Scientist: The target is a bacterial ankyrin repeat domain-containing protein: MVNREWLDATAAGDTTRVRALLDAGTNIDALDKHGQTALMNAARRGDAELVRLLVDRGANLDHTAKYRLTALMLAVINDRADVVRILVAAGADREMKGSKGHFARTPLQYAEEHGRAHLADILRSGT
The starting binder is a nanobody, numbered sequentially along its chain: QVQLVESGGGLVQPGRSLRLSCAASGYDDDILAMAWYRQAPGKQRELVASIFSGGSTYYADSVKGRFTISRDNGKNTVYLQMNSLKPEDTAVYYCNVDFEDYWGQGTQVTVSS

Predicted structure:
């Protein structure tokens, strides 16, 4: 019920509506049908403005879903450099590995193996 | 339950094009990546191209610039546009979800003059 408005607002990247829902007490870490938070979905698609808002409002940075992937790992996989910077600066766990196969890597390992030196630089430096 | 159905293969002359399609059905879960692999006789299956749910793509060096992977965002369907085909591209092509060890029957591509 309340999750539908939250899911719609966060999927749309509607930061005005997201702020209003958070002010009204919506659970910032509410899960969608795939077990993912708004932070994870925003990170995957590269919505840096919404990621910033969610981080500033205290979203769980290290929630895991399918394959034990975090928002940081989803941003790395999808080459979302601005999101990677925001999450690293906020203290997201940089050492967590996905649970199996292709995803059984840390974010840094993934970036290095896929030729994403710009992400690897961010992940090493903490900036 | 989960089913992968590849189509679009065929016999073509070098330099021609084919477009492969794959429908993934029976998934309730988020699909993070879809991919095309290929296997020539006597060789190991190799990754050809992949596309992630956020839109990022990967291509094997042997197909870069000639092949394009795409997916329908509203469906669990992945495509491989194969241009400038070479005899070395002859293989059975398989689609794949999330790099899991689960495969359909594949579709045969044969490039021969």
């Amino acid at each position: 019920m309340v999750n539908r408005e939250w899911l719609d607002a966060t999927a749309a990247g509607d930061t005005t509506r997201v702020r209003a829902l958070l002010d009204a007490g919506t659970n910032i870490d509410a899960l969608d049908k795939h077990g993912q938070t708004a932070l994870m979905n925003a990170a995957r698609r590269g919505d840096a403005e919404l990621v910033r808002l969610l981080v500033d409002r205290g979203a769980n940075l290290d929630h895991t879903a399918k394959y034990r992937l975090t928002a940081l790992m989803l941003a790395v996989i999808n080459d979302r450099a601005d999101v990677v910077r925001i999450l690293v600066a906020a203290g997201a766990d940089r050492e967590m590995k996905g649970s199996k196969g292709h995803f059984a890597r840390t974010p840094l390992q993934y970036a290095e193996e896929h030729g994403r030196a710009h992400l690897a630089d961010i992940l090493r430096s903490g900036t | 339950q989960v089913q992968l159905v590849e189509s679009g293969g065929g016999l073509v002359q070098p330099g021609r094009s084919l477009r492969l399609s794959c429908a993934a059905s029976g998934y309730d879960d988020d699909i993070l990546a879809m991919a095309w692999y290929r296997q020539a006789p006597g060789k190991q299956r190799e990754l050809v191209a992949s596309i992630f749910s956020g839109g990022s793509t990967y291509y094997a060096d042997s197909v870069k610039g000639r092949f394009t992977i795409s997916r329908d965002n509203g469906k669990n369907t992945v495509y491989l546009q194969m241009n400038s085909l070479k005899p070395e591209d002859t293989a059975v092509y398989y689609c794949n979800v999330d790099f899991e060890d689960y495969w359909g029957q594949g579709t045969q591509v044969t490039v021969s003059s």
Where do they meet?

Colleague: The three CDRs cover target helices and loops bearing basic residues (R44, K66, K100) and hydrophobic ones (Y67, I77, F103). All structures and binding outcomes here are computer predictions, not measurements.

Scientist: Binder L32, in CDR1, rests against target Y67 and F103. Is the L32N variant tighter or looser?

Colleague: Much looser, by prediction, with no reliable pose. A polar amide probably suits those rings poorly.

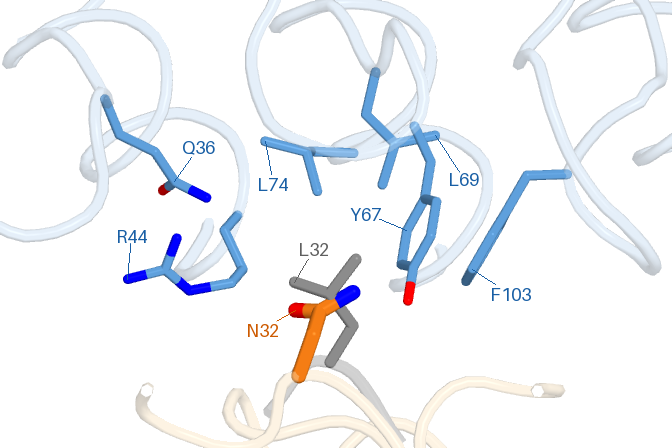
L32N near target Y67 and F103, with the old side chain gray, the new orange and target residues blue. Throughout, dashed lines are the polar contacts of just the one model drawn; the discussion ignores those that don't recur across predictions.

Scientist: In CDR3, D98 forms a salt bridge with target K66, and packs against and hydrogen-bonds to Y67. D98G: gain, loss or wash?

Colleague: A large predicted loss, and the placement is uncertain. Glycine has no side chain to make those contacts.

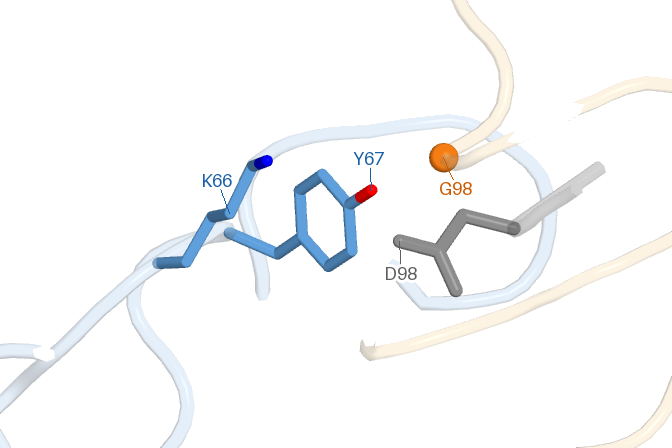
D98G beside target K66 and Y67.

Scientist: Its neighbor F99 lies against target H102 and F103. How does F99I change binding?

Colleague: It sharply erodes predicted binding, leaving no dependable pose. A branched side chain may be a poor stand-in for a flat ring.

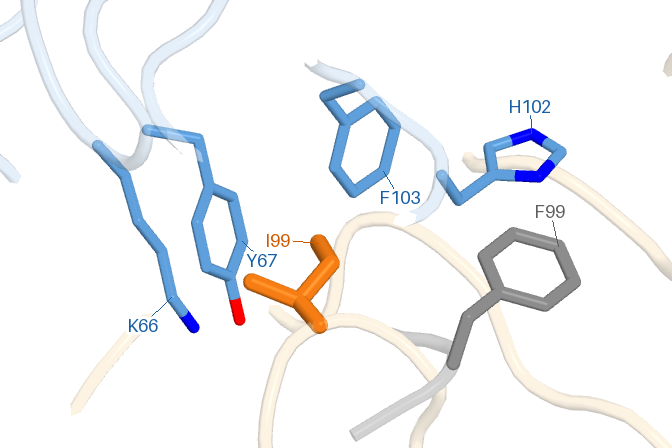
F99I overlaid on the earlier pose, near target H102 and F103.

Scientist: Now D29W, S53Q and F99L together. D29 grazes target H34 and K66, CDR2's S53 hydrogen-bonds to R44, and F99 meets H102 and F103. Tighter or looser?

Colleague: Far looser in the model, with no convincing fit. The ring at 99 is gone again, but any of the three could be responsible.

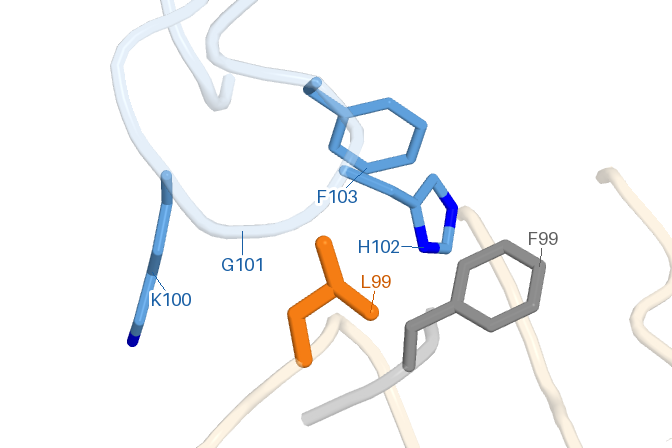
F99L near target H102 and F103.

Scientist: Next, D30Q, G54N and F99W. D30 forms a salt bridge with target R44, touches H34, and makes backbone hydrogen bonds to H34 and K66. G54's backbone bonds to N78 and R80, and F99 has its two ring partners. Gain or loss?

Colleague: A heavy computed loss, without a trustworthy pose. One charge disappears and two residues grow, so the cause is unresolved.

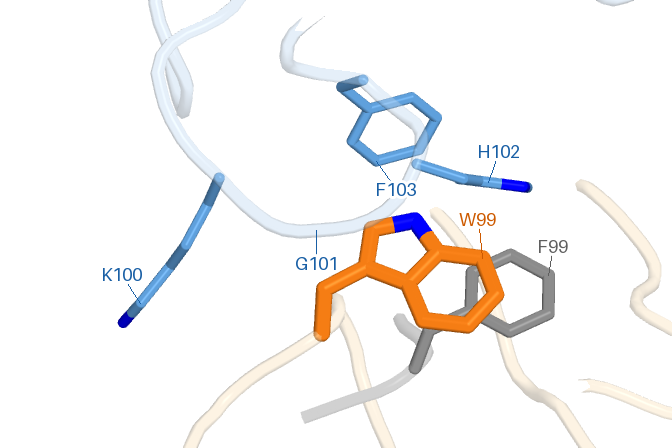
F99W near target H102 and F103.

Scientist: What does G54N do alone, at that backbone contact with target N78 and R80?

Colleague: It badly erodes modelled binding, and no pose is convincing. This CDR2 turn may need glycine's small size or backbone freedom.

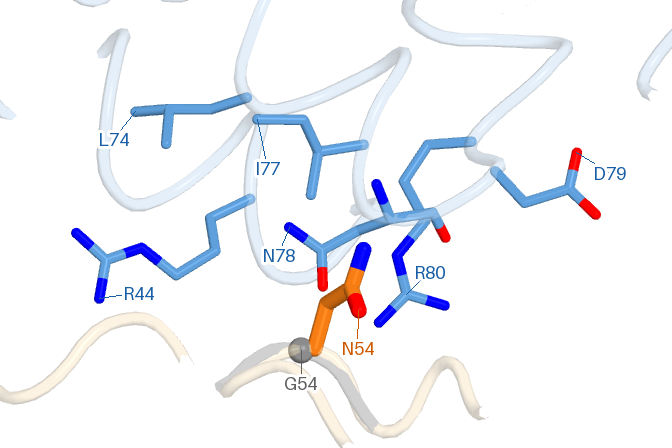
G54N overlaid on the earlier pose, near target N78 and R80.

Scientist: Binder E100, in CDR3, pairs with target K100, and both touches and hydrogen-bonds to Y67. Is E100L tighter or looser?

Colleague: Predicted to be much looser, with uncertain placement. Leucine could still pack, but offers neither charge nor hydrogen bond.

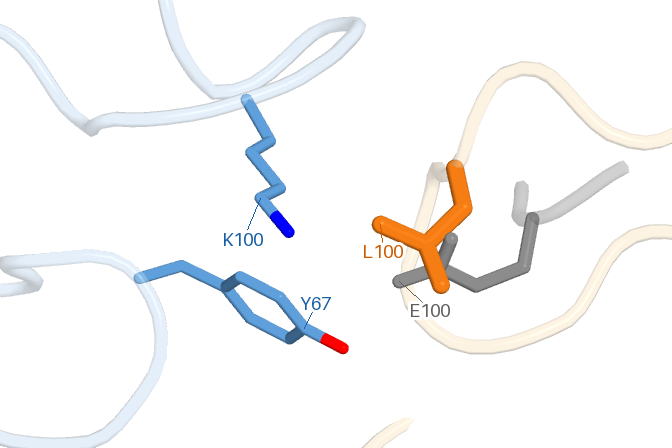
E100L beside target Y67 and K100.

Scientist: S53D replaces the serine that hydrogen-bonds to target R44. Gain, loss or wash?

Colleague: A large predicted loss, with no reliable pose. An acid beside arginine looks sensible, so the contacts don't explain it.

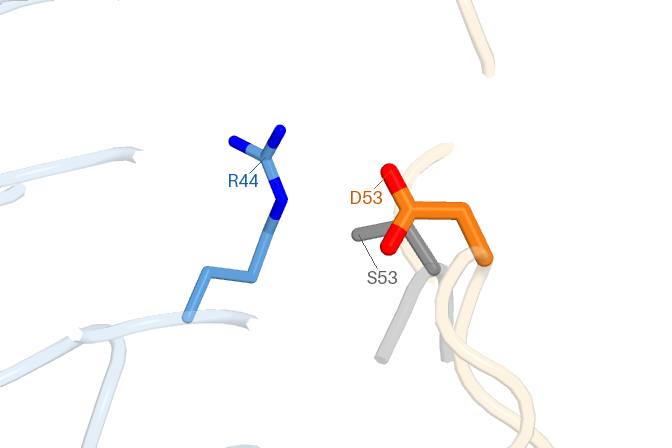
S53D beside target R44.

Scientist: D30S, F52Y and S53A come together. D30 engages target H34, K66 and R44, CDR2's F52 rests on I77, and S53 bonds to R44. What happens to binding?

Colleague: It is expected to fall steeply, and the fit is doubtful. Removing both side chains that engage R44 could matter, as could the added hydroxyl at 52.

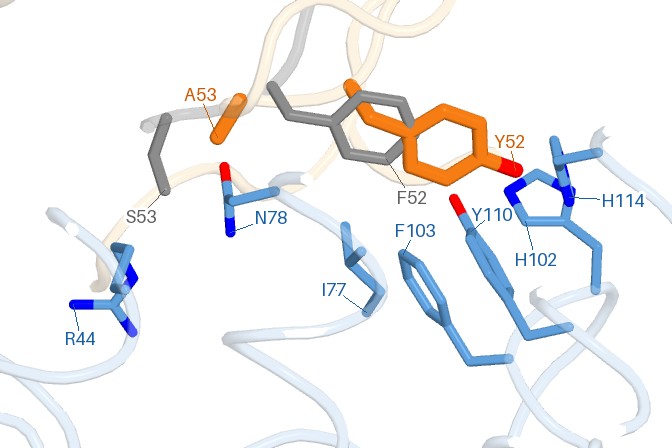
F52Y and S53A near target R44 and I77.

Scientist: And L32Y, S53E and E100A? The old residues contact target Y67 and F103, R44, and Y67 and K100, respectively. Tighter or looser?

Colleague: Far looser by prediction, with no settled pose. Crowding at 32 or losing the acid at 100 is plausible, but nothing is isolated.

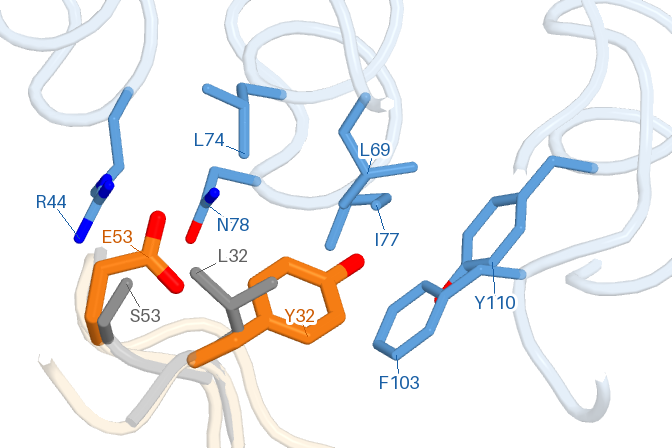
L32Y and S53E overlaid on the earlier pose, near target R44, L69 and F103.

Scientist: L32P puts proline where leucine meets target Y67 and F103. Gain or loss?

Colleague: A large computed loss, again lacking a credible pose. Proline reaches less far and may distort CDR1.

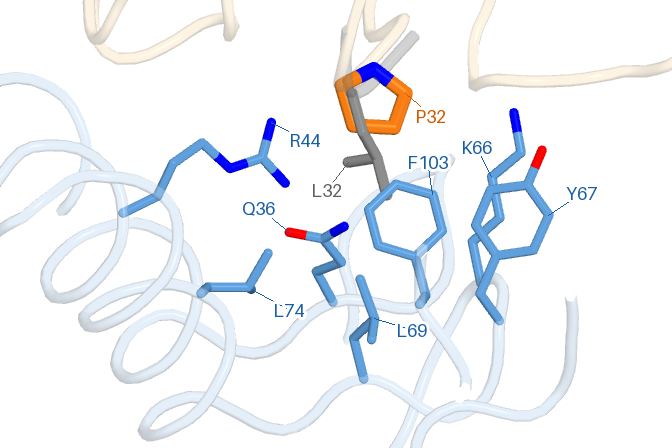
L32P overlaid on the earlier pose, near target Y67 and F103.

Scientist: E100K reverses the charge facing target K100 and Y67. How does binding respond?

Colleague: It erodes, the model predicts. The nanobody adopts a different pose, with its new lysine near another positive charge, target R52. Repulsion from target K100 may disfavor the original placement.

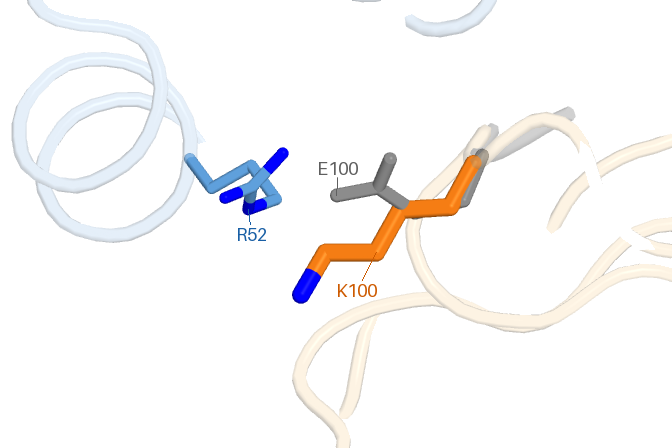
E100K near target R52, with the old binder overlaid on the new pose.

Scientist: L32I swaps the leucine against target Y67 and F103 for its isomer. Tighter or looser?

Colleague: Tighter, by prediction, making this the best design so far. I32 keeps both partners and adds target K66 and L69. Elsewhere, binder S56 bonds to the backbone of target N78, and binder Y58 meets H114. Isoleucine branches nearer the backbone, which seems to fit this hydrophobic patch better.

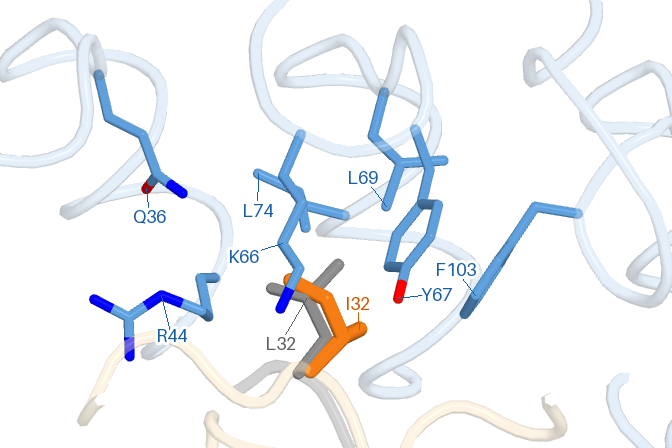
L32I among target K66, Y67, L69 and F103.

Scientist: On top of L32I come D29E, D30N and S53D. In this design, D29 pairs with target K33 and hydrogen-bonds to H34. D30 touches H34 and K66, holding K66 by a salt bridge and a backbone bond. S53 has a backbone hydrogen bond with R44. Gain, loss or wash?

Colleague: A predicted gain, so all three carry forward. D53 packs against target R44, forms a salt bridge with it and hydrogen-bonds to N78. N30 keeps its contacts except the salt bridge, while E29 merely rests on H34. Binder S56 trades its bond to N78's backbone for another to that residue, and Y58 leaves H114.

Scientist: Yet S53D alone fared badly in the starting design.

Colleague: So context appears to matter. There, D30 already paired with target R44, and a second acid may have competed with it. That is an inference, since this variant isolates no substitution.

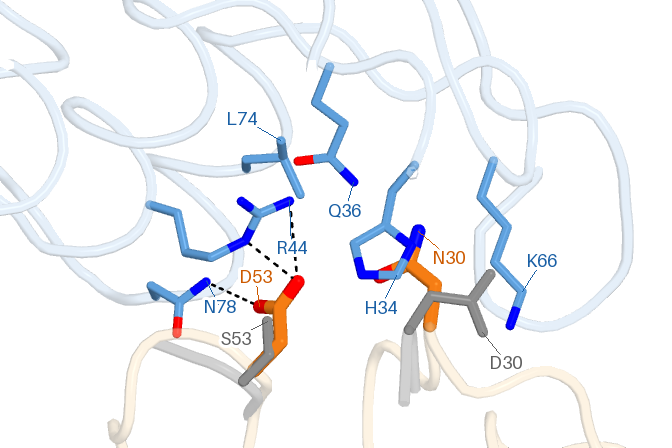
D30N and S53D near target H34, R44, K66 and N78.

Scientist: F99R now replaces the ring against target H102 and F103. What does that do?

Colleague: It greatly erodes predicted binding. R99 touches H102 but loses F103. Binder I32 picks up target I77 and S56 regains N78's backbone, without making up the difference. As with isoleucine, the missing aromatic ring is a likely cause.

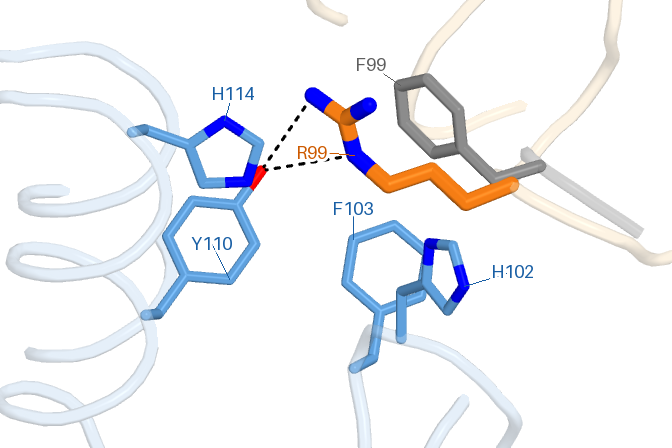
F99R near target H102 and F103.

Scientist: Consider I31V, I32V and F52W. I31 only brushes target K66, I32 contacts K66, Y67, L69 and F103, and F52 sits on I77. Tighter or looser than the best design so far?

Colleague: Much looser in the model, with no dependable pose. Valine might underfill the patch at 32, or tryptophan crowd I77; the effects can't be separated.

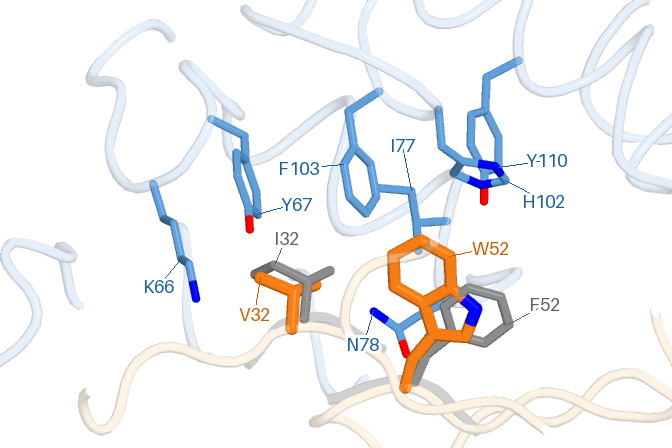
F52W and I32V overlaid on the earlier pose, near target Y67, I77 and F103.

Scientist: E29D returns aspartate to CDR1, where glutamate rests on target H34. Gain, loss or wash?

Colleague: A predicted gain, and it is kept. D29 recovers the salt bridge to target K33 and the hydrogen bond to H34, while binder D28 gains a salt bridge to K66. The shorter acid apparently places its charge better. This also suggests the earlier triple substitution owed its gain to D30N, S53D or both.

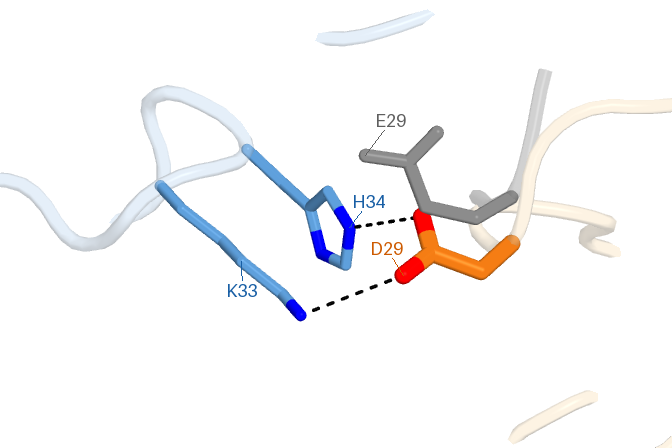
E29D beside target K33 and H34.

Scientist: Which design is best overall?

Colleague: That last variant, carrying D30N, L32I and S53D relative to the start. It has a confidently modelled interface and far better predicted binding: QVQLVESGGGLVQPGRSLRLSCAASGYDDNIIAMAWYRQAPGKQRELVASIFDGGSTYYADSVKGRFTISRDNGKNTVYLQMNSLKPEDTAVYYCNVDFEDYWGQGTQVTVSS

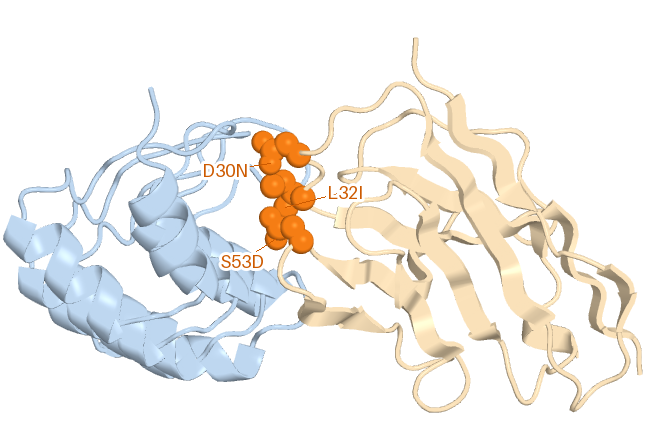
The final complex, with the target pale blue, the binder pale orange and side chains differing from the start as orange spheres.

Scientist: So what does this target want from a binder?

Colleague: The predictions favor well-placed acids around a closely fitted hydrophobic center. Binder D28 and D98 pair with target K66, D29 with K33, and E100 with K100, while D98 and E100 also hydrogen-bond to Y67. D53 suits target R44 in the company of N30 and I32, though not in the starting design.

In the center, they favor isoleucine at binder position 32, against target Y67, L69 and F103, and phenylalanine at 99, against H102 and F103. F52 covers target I77, although its replacements appear only in combinations. Glycine at 54 preserves backbone bonds to target N78 and R80, and binder S56, T57 and Y58 extend the edge to target G115 and R116.

They argue against asparagine or proline at 32, nonaromatic residues at 99, asparagine at 54, the longer acid at 29, and removing or reversing the negative charge that binder positions 98 and 100 present to the target's lysines.